The starting design is an antibody Fv modelled against a lipoyl-binding domain-containing protein from Lactobacillaceae. Its heavy chain lies across a helix and a neighbouring strand of the target, while its light chain meets the adjacent loops.

Target: MENENKYFWTKKDGDNVRLGLSKDAQDELGNVTYIDLPKAGSKLVAGDTFASIEAEKAVSDMPSPVSGTVVEVNPALKESPDALNGDWDEAWLLTLSESK

Starting design: VH: EVQLVQSGAEVKKPGSSVKVSCKASGYTFTSYTMHWVRQAPGQGLEWIGEILTKKGRTNYNQKFKDRATLTVDKSTSTAYMELSSLRSEDTAVYYCARFLPLFDRSSDDGIWGQGTLVTVSS VL: DIQMTQSPSSVSASVGDRVTITCKASQGIGGFLAWYQQKPGKSPKLLIYAFHRLQSGVPSRFSDSGSGTDFTLTISSLQPEDFATYFCQQQNVLPWTFGGGTKVEIK

Backbone model:
Amino acid sequence: MENENKYFWTKKDGDNVRLGLSKDAQDELGNVTYIDLPKAGSKLVAGDTFASIEAEKAVSDMPSPVSGTVVEVNPALKESPDALNGDWDEAWLLTLSESK
Amino acid sequence: EVQLVQSGAEVKKPGSSVKVSCKASGYTFTSYTMHWVRQAPGQGLEWIGEILTKKGRTNYNQKFKDRATLTVDKSTSTAYMELSSLRSEDTAVYYCARFLPLFDRSSDDGIWGQGTLVTVSS
Amino acid sequence: DIQMTQSPSSVSASVGDRVTITCKASQGIGGFLAWYQQKPGKSPKLLIYAFHRLQSGVPSRFSDSGSGTDFTLTISSLQPEDFATYFCQQQNVLPWTFGGGTKVEIK
């Protein structure tokens, strides 16, 4: 169910779910300069803040649209947070396993 | 001071079109999506669509996609909503709105225009 | 489209009363729900946006709860200025849709 939420998209990734930014989110943020993401093993709860993002138009805490345990964080974002300004379907943040 | 000022009330005949303007001030127009919502007398609110003002990309409620056209003029910071093939059930107050973006915690308010009454009568 | 069902359609209450208004989504919307207040002849005013976040300048007597499909707006102690119609809106999936409204009458 790609791009189901106005601000986040989710895609199946095997048994996991990949979370990324929608086109609308990219447009609202502008150029991303910094992002602080949870590390693998962290538990996310839908509605709770899971990350902080700095961009030219906003500094924001990001509430999670889903619950789950972080399996992978996009490794490109450490050195190049502006990767989140690329093609929207490649602007991914992390992969989650759903709660078990 | 953020403001959305809409054009004045209109009286239209069935089958005609209306174009409502919404002039924004007090913020960077191209940084926010503009939404259009209507409210028929005594009724709830109905989302017509949105325009991402920087690129002009639009998303329409399927109900209106054949009759509604959203445009912007970036040089005047003005958004427009045109609705064609008007019917009596299109009688409503039409609002432009800048909804509060999820990410921008520094925004004061979601800002709505004052509304434009469009009356469609035969 | 996601249907938003509000209840009750109206409520009469006295100043100081606790008022609750419910909003049900026809499918899950996570926490992407907003609440608006609208007074006669005026534009809607945002009270609460996604994930139970109170808009700046809105009194703390307003709060909401819920997630998924079932949401509640609470006014903990009704004031004379709270006479208005209240709408929920889901902001999860386009088209954005609103509840039918709840008119709060003071008496």

Binder residues carry the prefix H: (heavy) or L: (light), target residues have none, and numbering is sequential along each chain. At the helix, H:Leu52 rests on Asp24 and Asp27, and H:Arg57 forms salt bridges with both. H:Leu102 and H:Phe103 cover a largely hydrophobic patch around Tyr7, H:Glu50 pairs with Lys6, and CDR-L3 runs along Glu4 to Lys6. These structures, like the effect assigned to each sequence change, are computed rather than measured.

Design 1 combines H:R57I with L:R53V and is predicted to be deleterious. In the parent sequence, H:Arg57 pairs with Asp24 and Asp27, whereas L:Arg53 only grazes the target. The variant cannot be placed reliably, so loss of the charge facing the acidic helix is only a plausible cause.

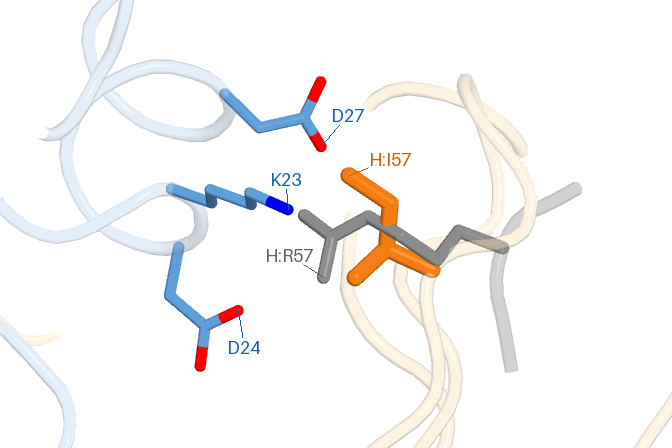
H:R57I near Lys23, Asp24 and Asp27, with the old side chain in gray, the new one in orange and target residues in blue. In every panel, a dashed line is a polar contact in that particular model; only those that persist from model to model count as bonds in the text.

Design 2, carrying L:F51Q and L:N92Q, is also predicted to be deleterious. L:Phe51 originally lies against Gly47 and Pro63, and L:Asn92 hydrogen-bonds to Asn5 and the Lys6 backbone. Glutamine could disturb either arrangement, but the new pose is too uncertain to tell.

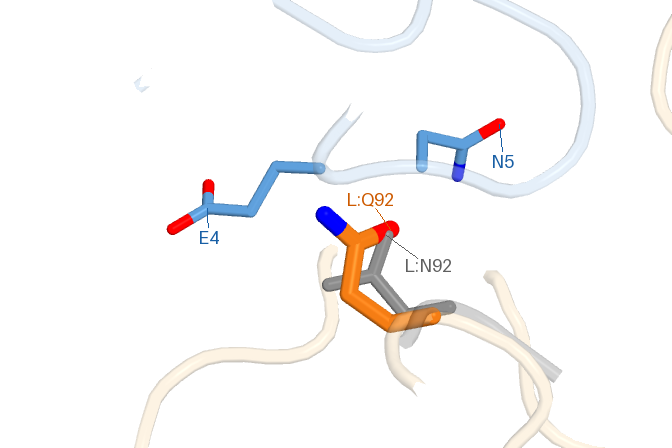
L:N92Q beside Glu4 and Asn5, with the variant superposed on the parent's pose.

In design 3, H:L52F and L:F32W are predicted to be strongly beneficial. H:Phe52 keeps the leucine's contacts with Asp24 and Asp27. L:Trp32 retains Asn5 and trades Pro65 for Tyr7 and Phe8, while L:Leu94 settles against Lys6 and H:Lys54 no longer sits near the like-charged Lys57. Larger aromatic surfaces probably fill the interface better, although neither substitution is tested alone. This design becomes the parent sequence.

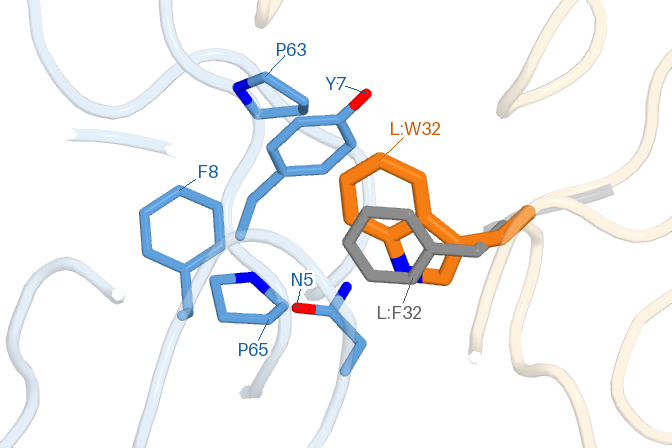
L:F32W among Asn5, Tyr7, Phe8, Pro63 and Pro65.

Design 4 adds H:P101F alone, which is predicted to be beneficial. The proline in CDR-H3 contacts only Glu28, whereas phenylalanine also reaches Tyr7, Ala25, Leu29 and Lys57. The ring appears to occupy a hydrophobic space beside the helix that proline is too compact to fill. The substitution is carried forward.

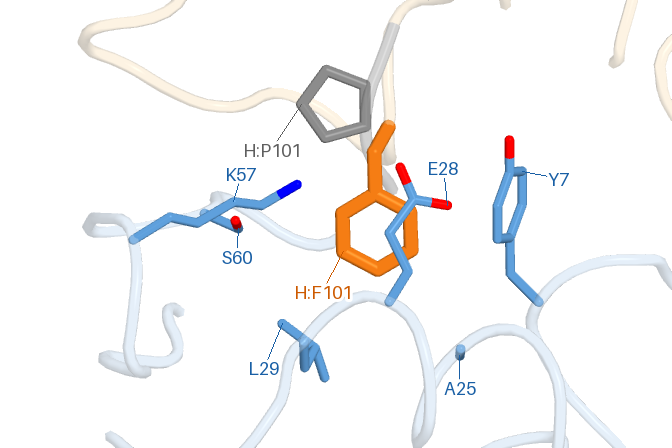
H:P101F with Tyr7, Ala25, Glu28, Leu29 and Lys57.

For design 5, H:E50K with L:R53S, the predicted effect is strongly deleterious. In the parent sequence, H:Glu50 forms a salt bridge with Lys6, and L:Arg53 now hydrogen-bonds to Thr49 and the Gly47 backbone. No dependable pose emerges, but the charge reversal would be expected to repel Lys6, and serine may be too short to replace the arginine.

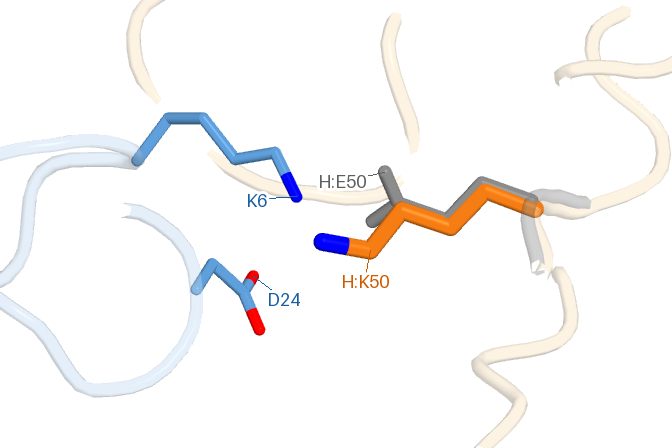
H:E50K near Lys6 and Asp24, with the variant superposed on the parent's pose.

Design 6 introduces H:F103R and H:D104T and is predicted to be neutral. H:Arg103 exchanges packing against Asp61 and Pro63 for a backbone hydrogen bond with Asp61, and H:Thr104 stays peripheral, like the aspartate. H:Phe101 gains Phe8 and H:Leu102 gains Leu29, which may compensate for the missing ring. The parent sequence is unchanged.

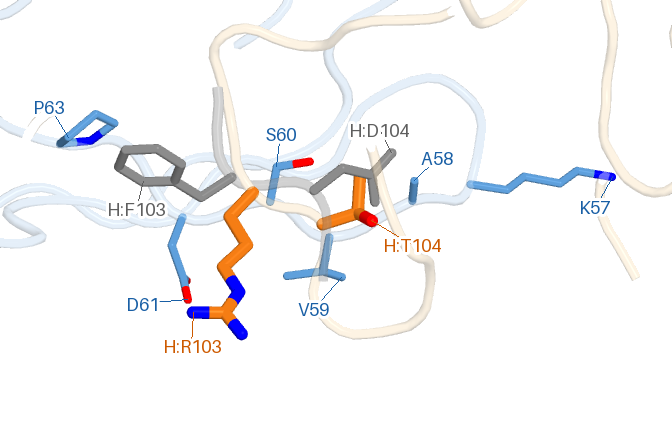
H:F103R and H:D104T along Lys57 to Asp61 and Pro63.

H:K54Y and L:N92Y, in design 7, are likewise predicted to be neutral. H:Tyr54 gives up the lysine's salt bridge with Glu56 and finds no stable partner. L:Tyr92 leans on Asn5 instead of hydrogen-bonding to it and preserves the backbone bond with Lys6. The lost interactions seem dispensable or offset, and neither substitution is kept.

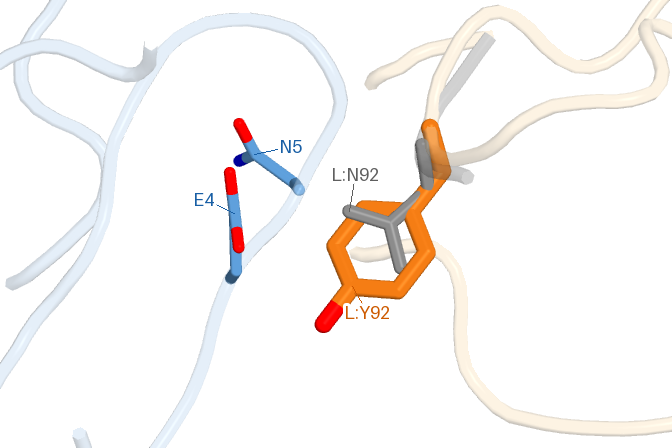
L:N92Y beside Glu4 and Asn5.

Design 8 pairs H:T33N with H:F52A and is predicted to be strongly deleterious. H:Asn33 still touches Glu28 but lacks the threonine's hydrogen bond. Where H:Phe52 spans Asp24, Asp27 and Glu28, alanine reaches only Asp27. Both substitutions reduce contact with the same helix, so either could be responsible.

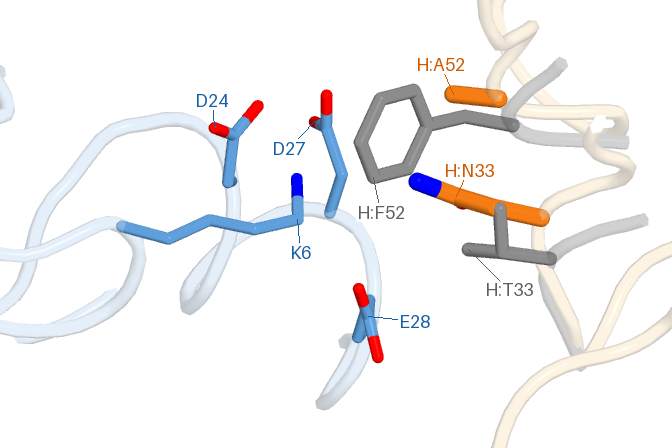
H:F52A and H:T33N with Lys6, Asp24, Asp27 and Glu28.

With H:N59S and H:R105Y, design 9 has a deleterious predicted effect. H:Asn59 hydrogen-bonds to Asp24 in the parent sequence, and H:Arg105 lies along the target strand, bonding to the Val59 backbone and forming a salt bridge with Asp61. Neither replacement holds a steady contact, which suggests that polar anchoring weakens at both helix and strand.

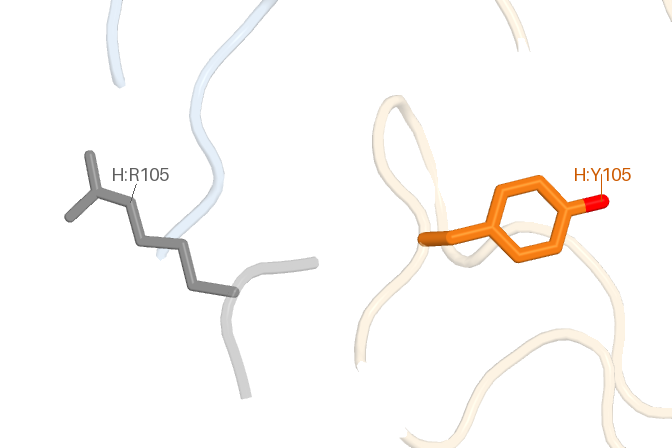
H:R105Y, with the parent binder superposed on the new pose and no target residue close enough to draw.

Design 10 contains H:L100Q and L:V93W, together predicted to be strongly deleterious. Both original residues make only marginal contact, as does H:Gln100, while L:Trp93 spreads over Asn3, Glu4 and Asn5. Elsewhere, H:Phe101 loses Ala25 and H:Phe103 loses Asp61. Added contact at the rim may come at the expense of the fit of CDR-H3, or the glutamine may unsettle that loop directly.

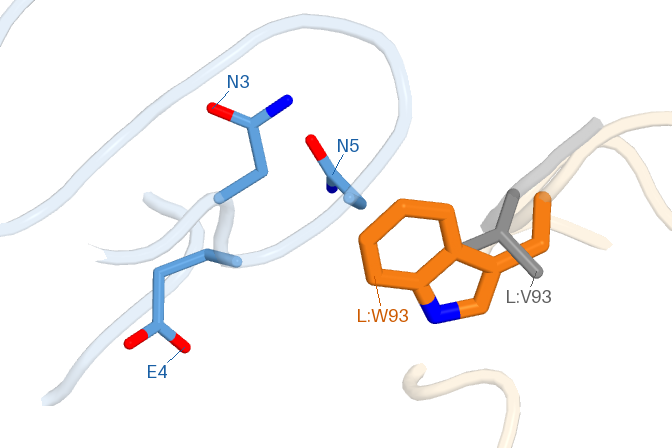
L:V93W beside Asn3, Glu4 and Asn5.

In design 11, H:T33E and H:D104Y are also predicted to be strongly deleterious. H:Glu33 forms a salt bridge with Lys6 but abandons Glu28, and both H:Phe52 and H:Lys55 lose Asp27. H:Tyr104 remains at the fringe of the strand. An extra negative charge beside the acidic helix is the likelier cause, though it is not isolated.

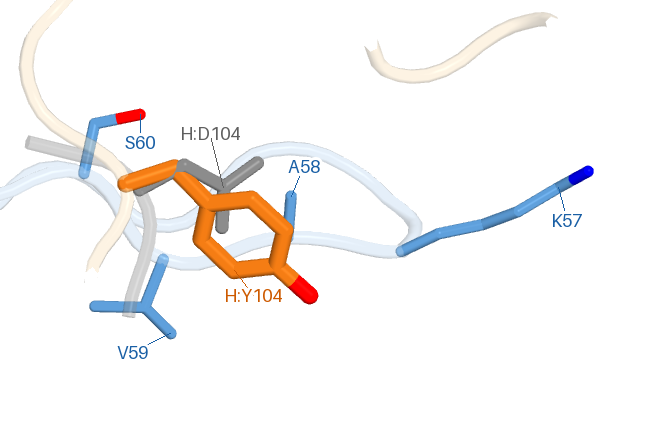
H:D104Y near Lys57, Ala58, Val59 and Ser60.

The single substitution in design 12, L:L94N, is predicted to be neutral. Leucine rests against Lys6, and asparagine hydrogen-bonds to it instead. Because lysine offers both a hydrocarbon stem and a polar tip, the two interactions may be roughly equivalent. The parent sequence retains leucine.

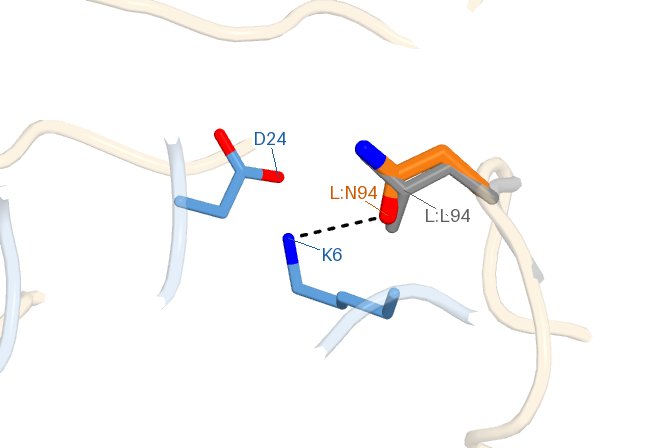
L:L94N with Lys6 and Asp24.

Design 13 introduces H:S31D and H:K54D and is predicted to be beneficial. H:Asp31 sits against Lys57, which the serine only brushes, and H:Asp54 forms a salt bridge with Lys57 in place of the lysine's bridge to Glu56. H:Phe101 also gains Ala58. Acidic side chains around Lys57 appear to complement this edge of the site, although their separate contributions are unknown. Both enter the parent sequence.

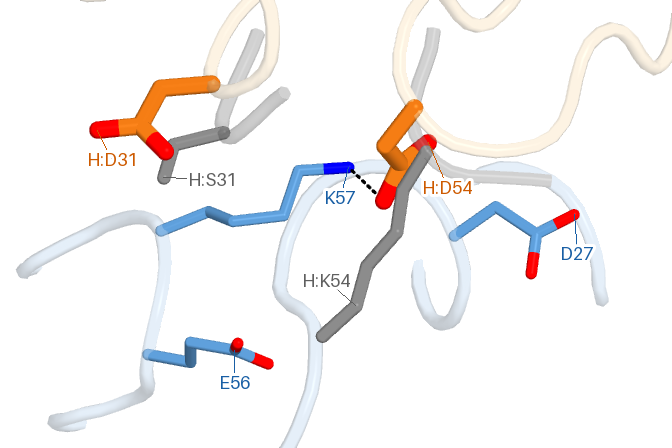
H:S31D and H:K54D with Asp27, Glu56 and Lys57.

For H:L102R and L:F51N, in design 14, the prediction is deleterious. H:Leu102 contacts Tyr7, Phe8, Met62 and Pro63, whereas arginine merely skims Ala58 to Ser60. L:Asn51 keeps little of the ring's contact with Gly47 and Pro63, and H:Arg105 loses its backbone bond to Val59. Polar side chains seem poorly matched to these largely nonpolar surfaces.

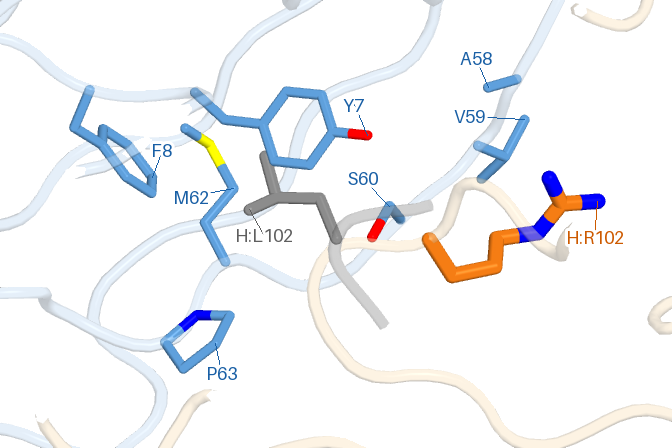
H:L102R with Tyr7, Phe8, Ala58 to Ser60, Met62 and Pro63.

Design 15, with H:D54L and H:F101L, is predicted to be deleterious. H:Leu54 cannot form the salt bridge with Lys57 and has no lasting contact. H:Leu101 retains Glu28 but loses Tyr7, Ala25, Leu29 and Ala58. Its resemblance to the earlier proline suggests that this position needs reach as well as hydrophobicity, though the lost charge may also contribute.

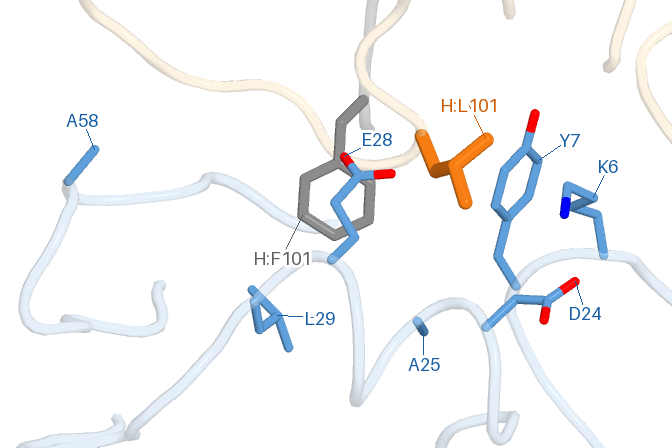
H:F101L among Tyr7, Ala25, Glu28, Leu29 and Ala58.

H:T33K and H:R105W give design 16 a deleterious predicted effect. H:Lys33 replaces the hydrogen bond to Glu28 with a salt bridge but approaches the like-charged Lys6. H:Trp105 keeps the backbone bond with Val59 and covers the strand, yet offers Asp61 a hydrogen bond in place of a salt bridge. Either electrostatic cost could outweigh the new contacts.

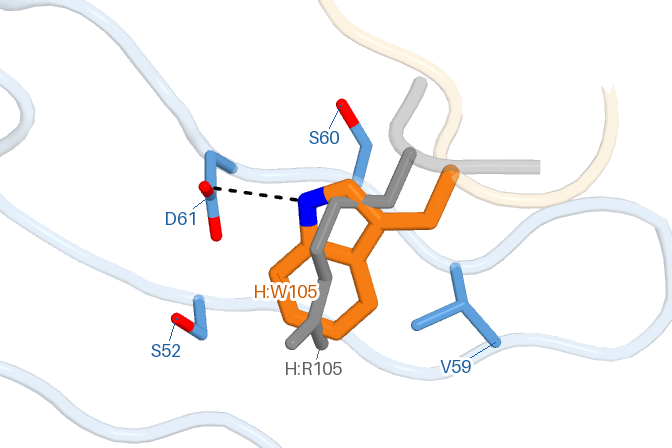
H:R105W beside Ser52, Val59, Ser60 and Asp61.

Design 17 combines H:T30E with L:L94Y and is predicted to be deleterious. H:Glu30, like the threonine, hardly reaches Lys57. L:Tyr94 leaves Lys6 to lie against Asp24 and hydrogen-bond to it, while L:Asn92 loses its backbone bonds with Asn5 and Lys6. Since asparagine is tolerated in place of L:Leu94, the bulkier ring may be displacing CDR-L3.

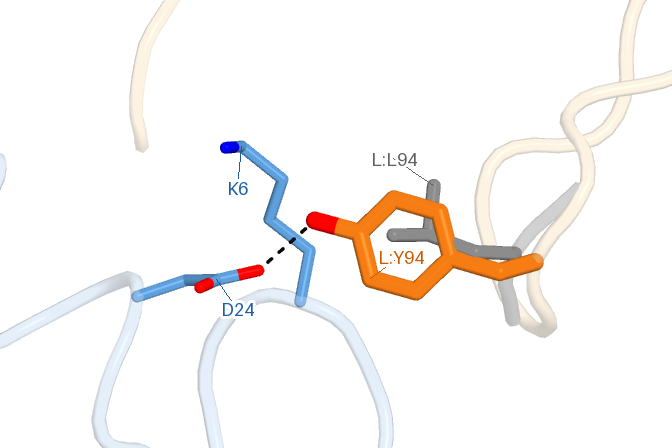
L:L94Y with Lys6 and Asp24.

In design 18, H:L102F and H:D104S are predicted to be neutral. H:Phe102 preserves contact with Tyr7, Phe8 and Met62 and the backbone hydrogen bond to Ser60, though not the contact with Pro63. H:Ser104 stays at the margin. The patch apparently accepts either hydrophobic residue, and the parent sequence stands.

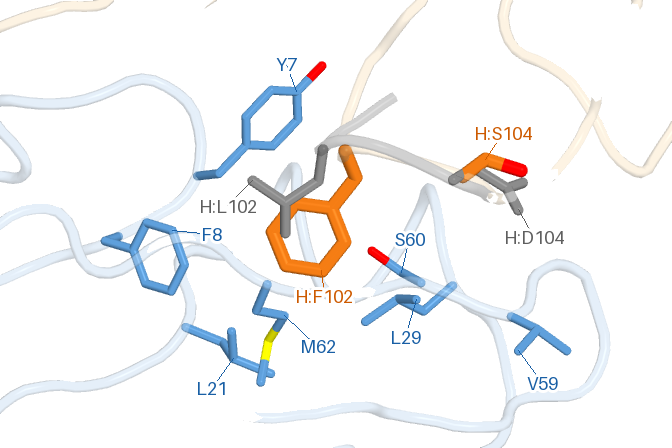
H:L102F and H:D104S with Tyr7, Phe8, Val59, Ser60 and Met62.

The best sequence overall is design 13, which carries H:S31D, H:L52F, H:K54D, H:P101F and L:F32W. Together these substitutions are predicted to be strongly beneficial relative to the start, and the interface is modelled with confidence.

Final design: VH: EVQLVQSGAEVKKPGSSVKVSCKASGYTFTDYTMHWVRQAPGQGLEWIGEIFTDKGRTNYNQKFKDRATLTVDKSTSTAYMELSSLRSEDTAVYYCARFLFLFDRSSDDGIWGQGTLVTVSS VL: DIQMTQSPSSVSASVGDRVTITCKASQGIGGWLAWYQQKPGKSPKLLIYAFHRLQSGVPSRFSDSGSGTDFTLTISSLQPEDFATYFCQQQNVLPWTFGGGTKVEIK

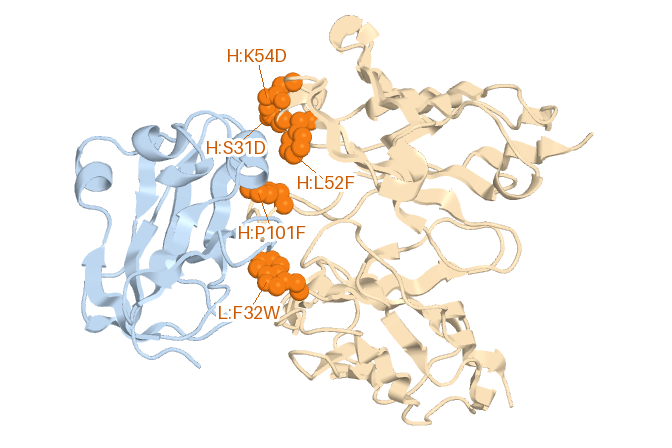
The final complex, with the target in pale blue, the binder in pale orange and side chains that differ from the start as orange spheres.

Against this target, the predictions favor a binder with broad aromatic and hydrophobic contact: H:Phe52 on the helix, H:Phe101 between the helix and Tyr7, leucine or phenylalanine at H:102, L:Trp32 against Asn5 and Phe8, and L:Phe51 over Gly47 and Pro63. Around these, they favor matched charges, with H:Glu50 facing Lys6, H:Arg57 facing Asp24 and Asp27, H:Arg105 facing Asp61, and aspartates at H:31 and H:54 beside Lys57. Small polar residues complete the contact with the helix, H:Thr33 bonding to Glu28 and H:Asn59 to Asp24. Most of these preferences are inferred from paired substitutions, with H:Phe101 alone supported by a single change.

Positions H:103, H:104, L:92 and L:94 accept some variation. The predictions disfavor shrinking the aromatic contacts, placing polar residues on the hydrophobic patch, removing or reversing the matched charges, and putting either charge at H:33, between Lys6 and Glu28. They also argue against large rings at L:93 and L:94, where new contacts coincide with the loss of established ones.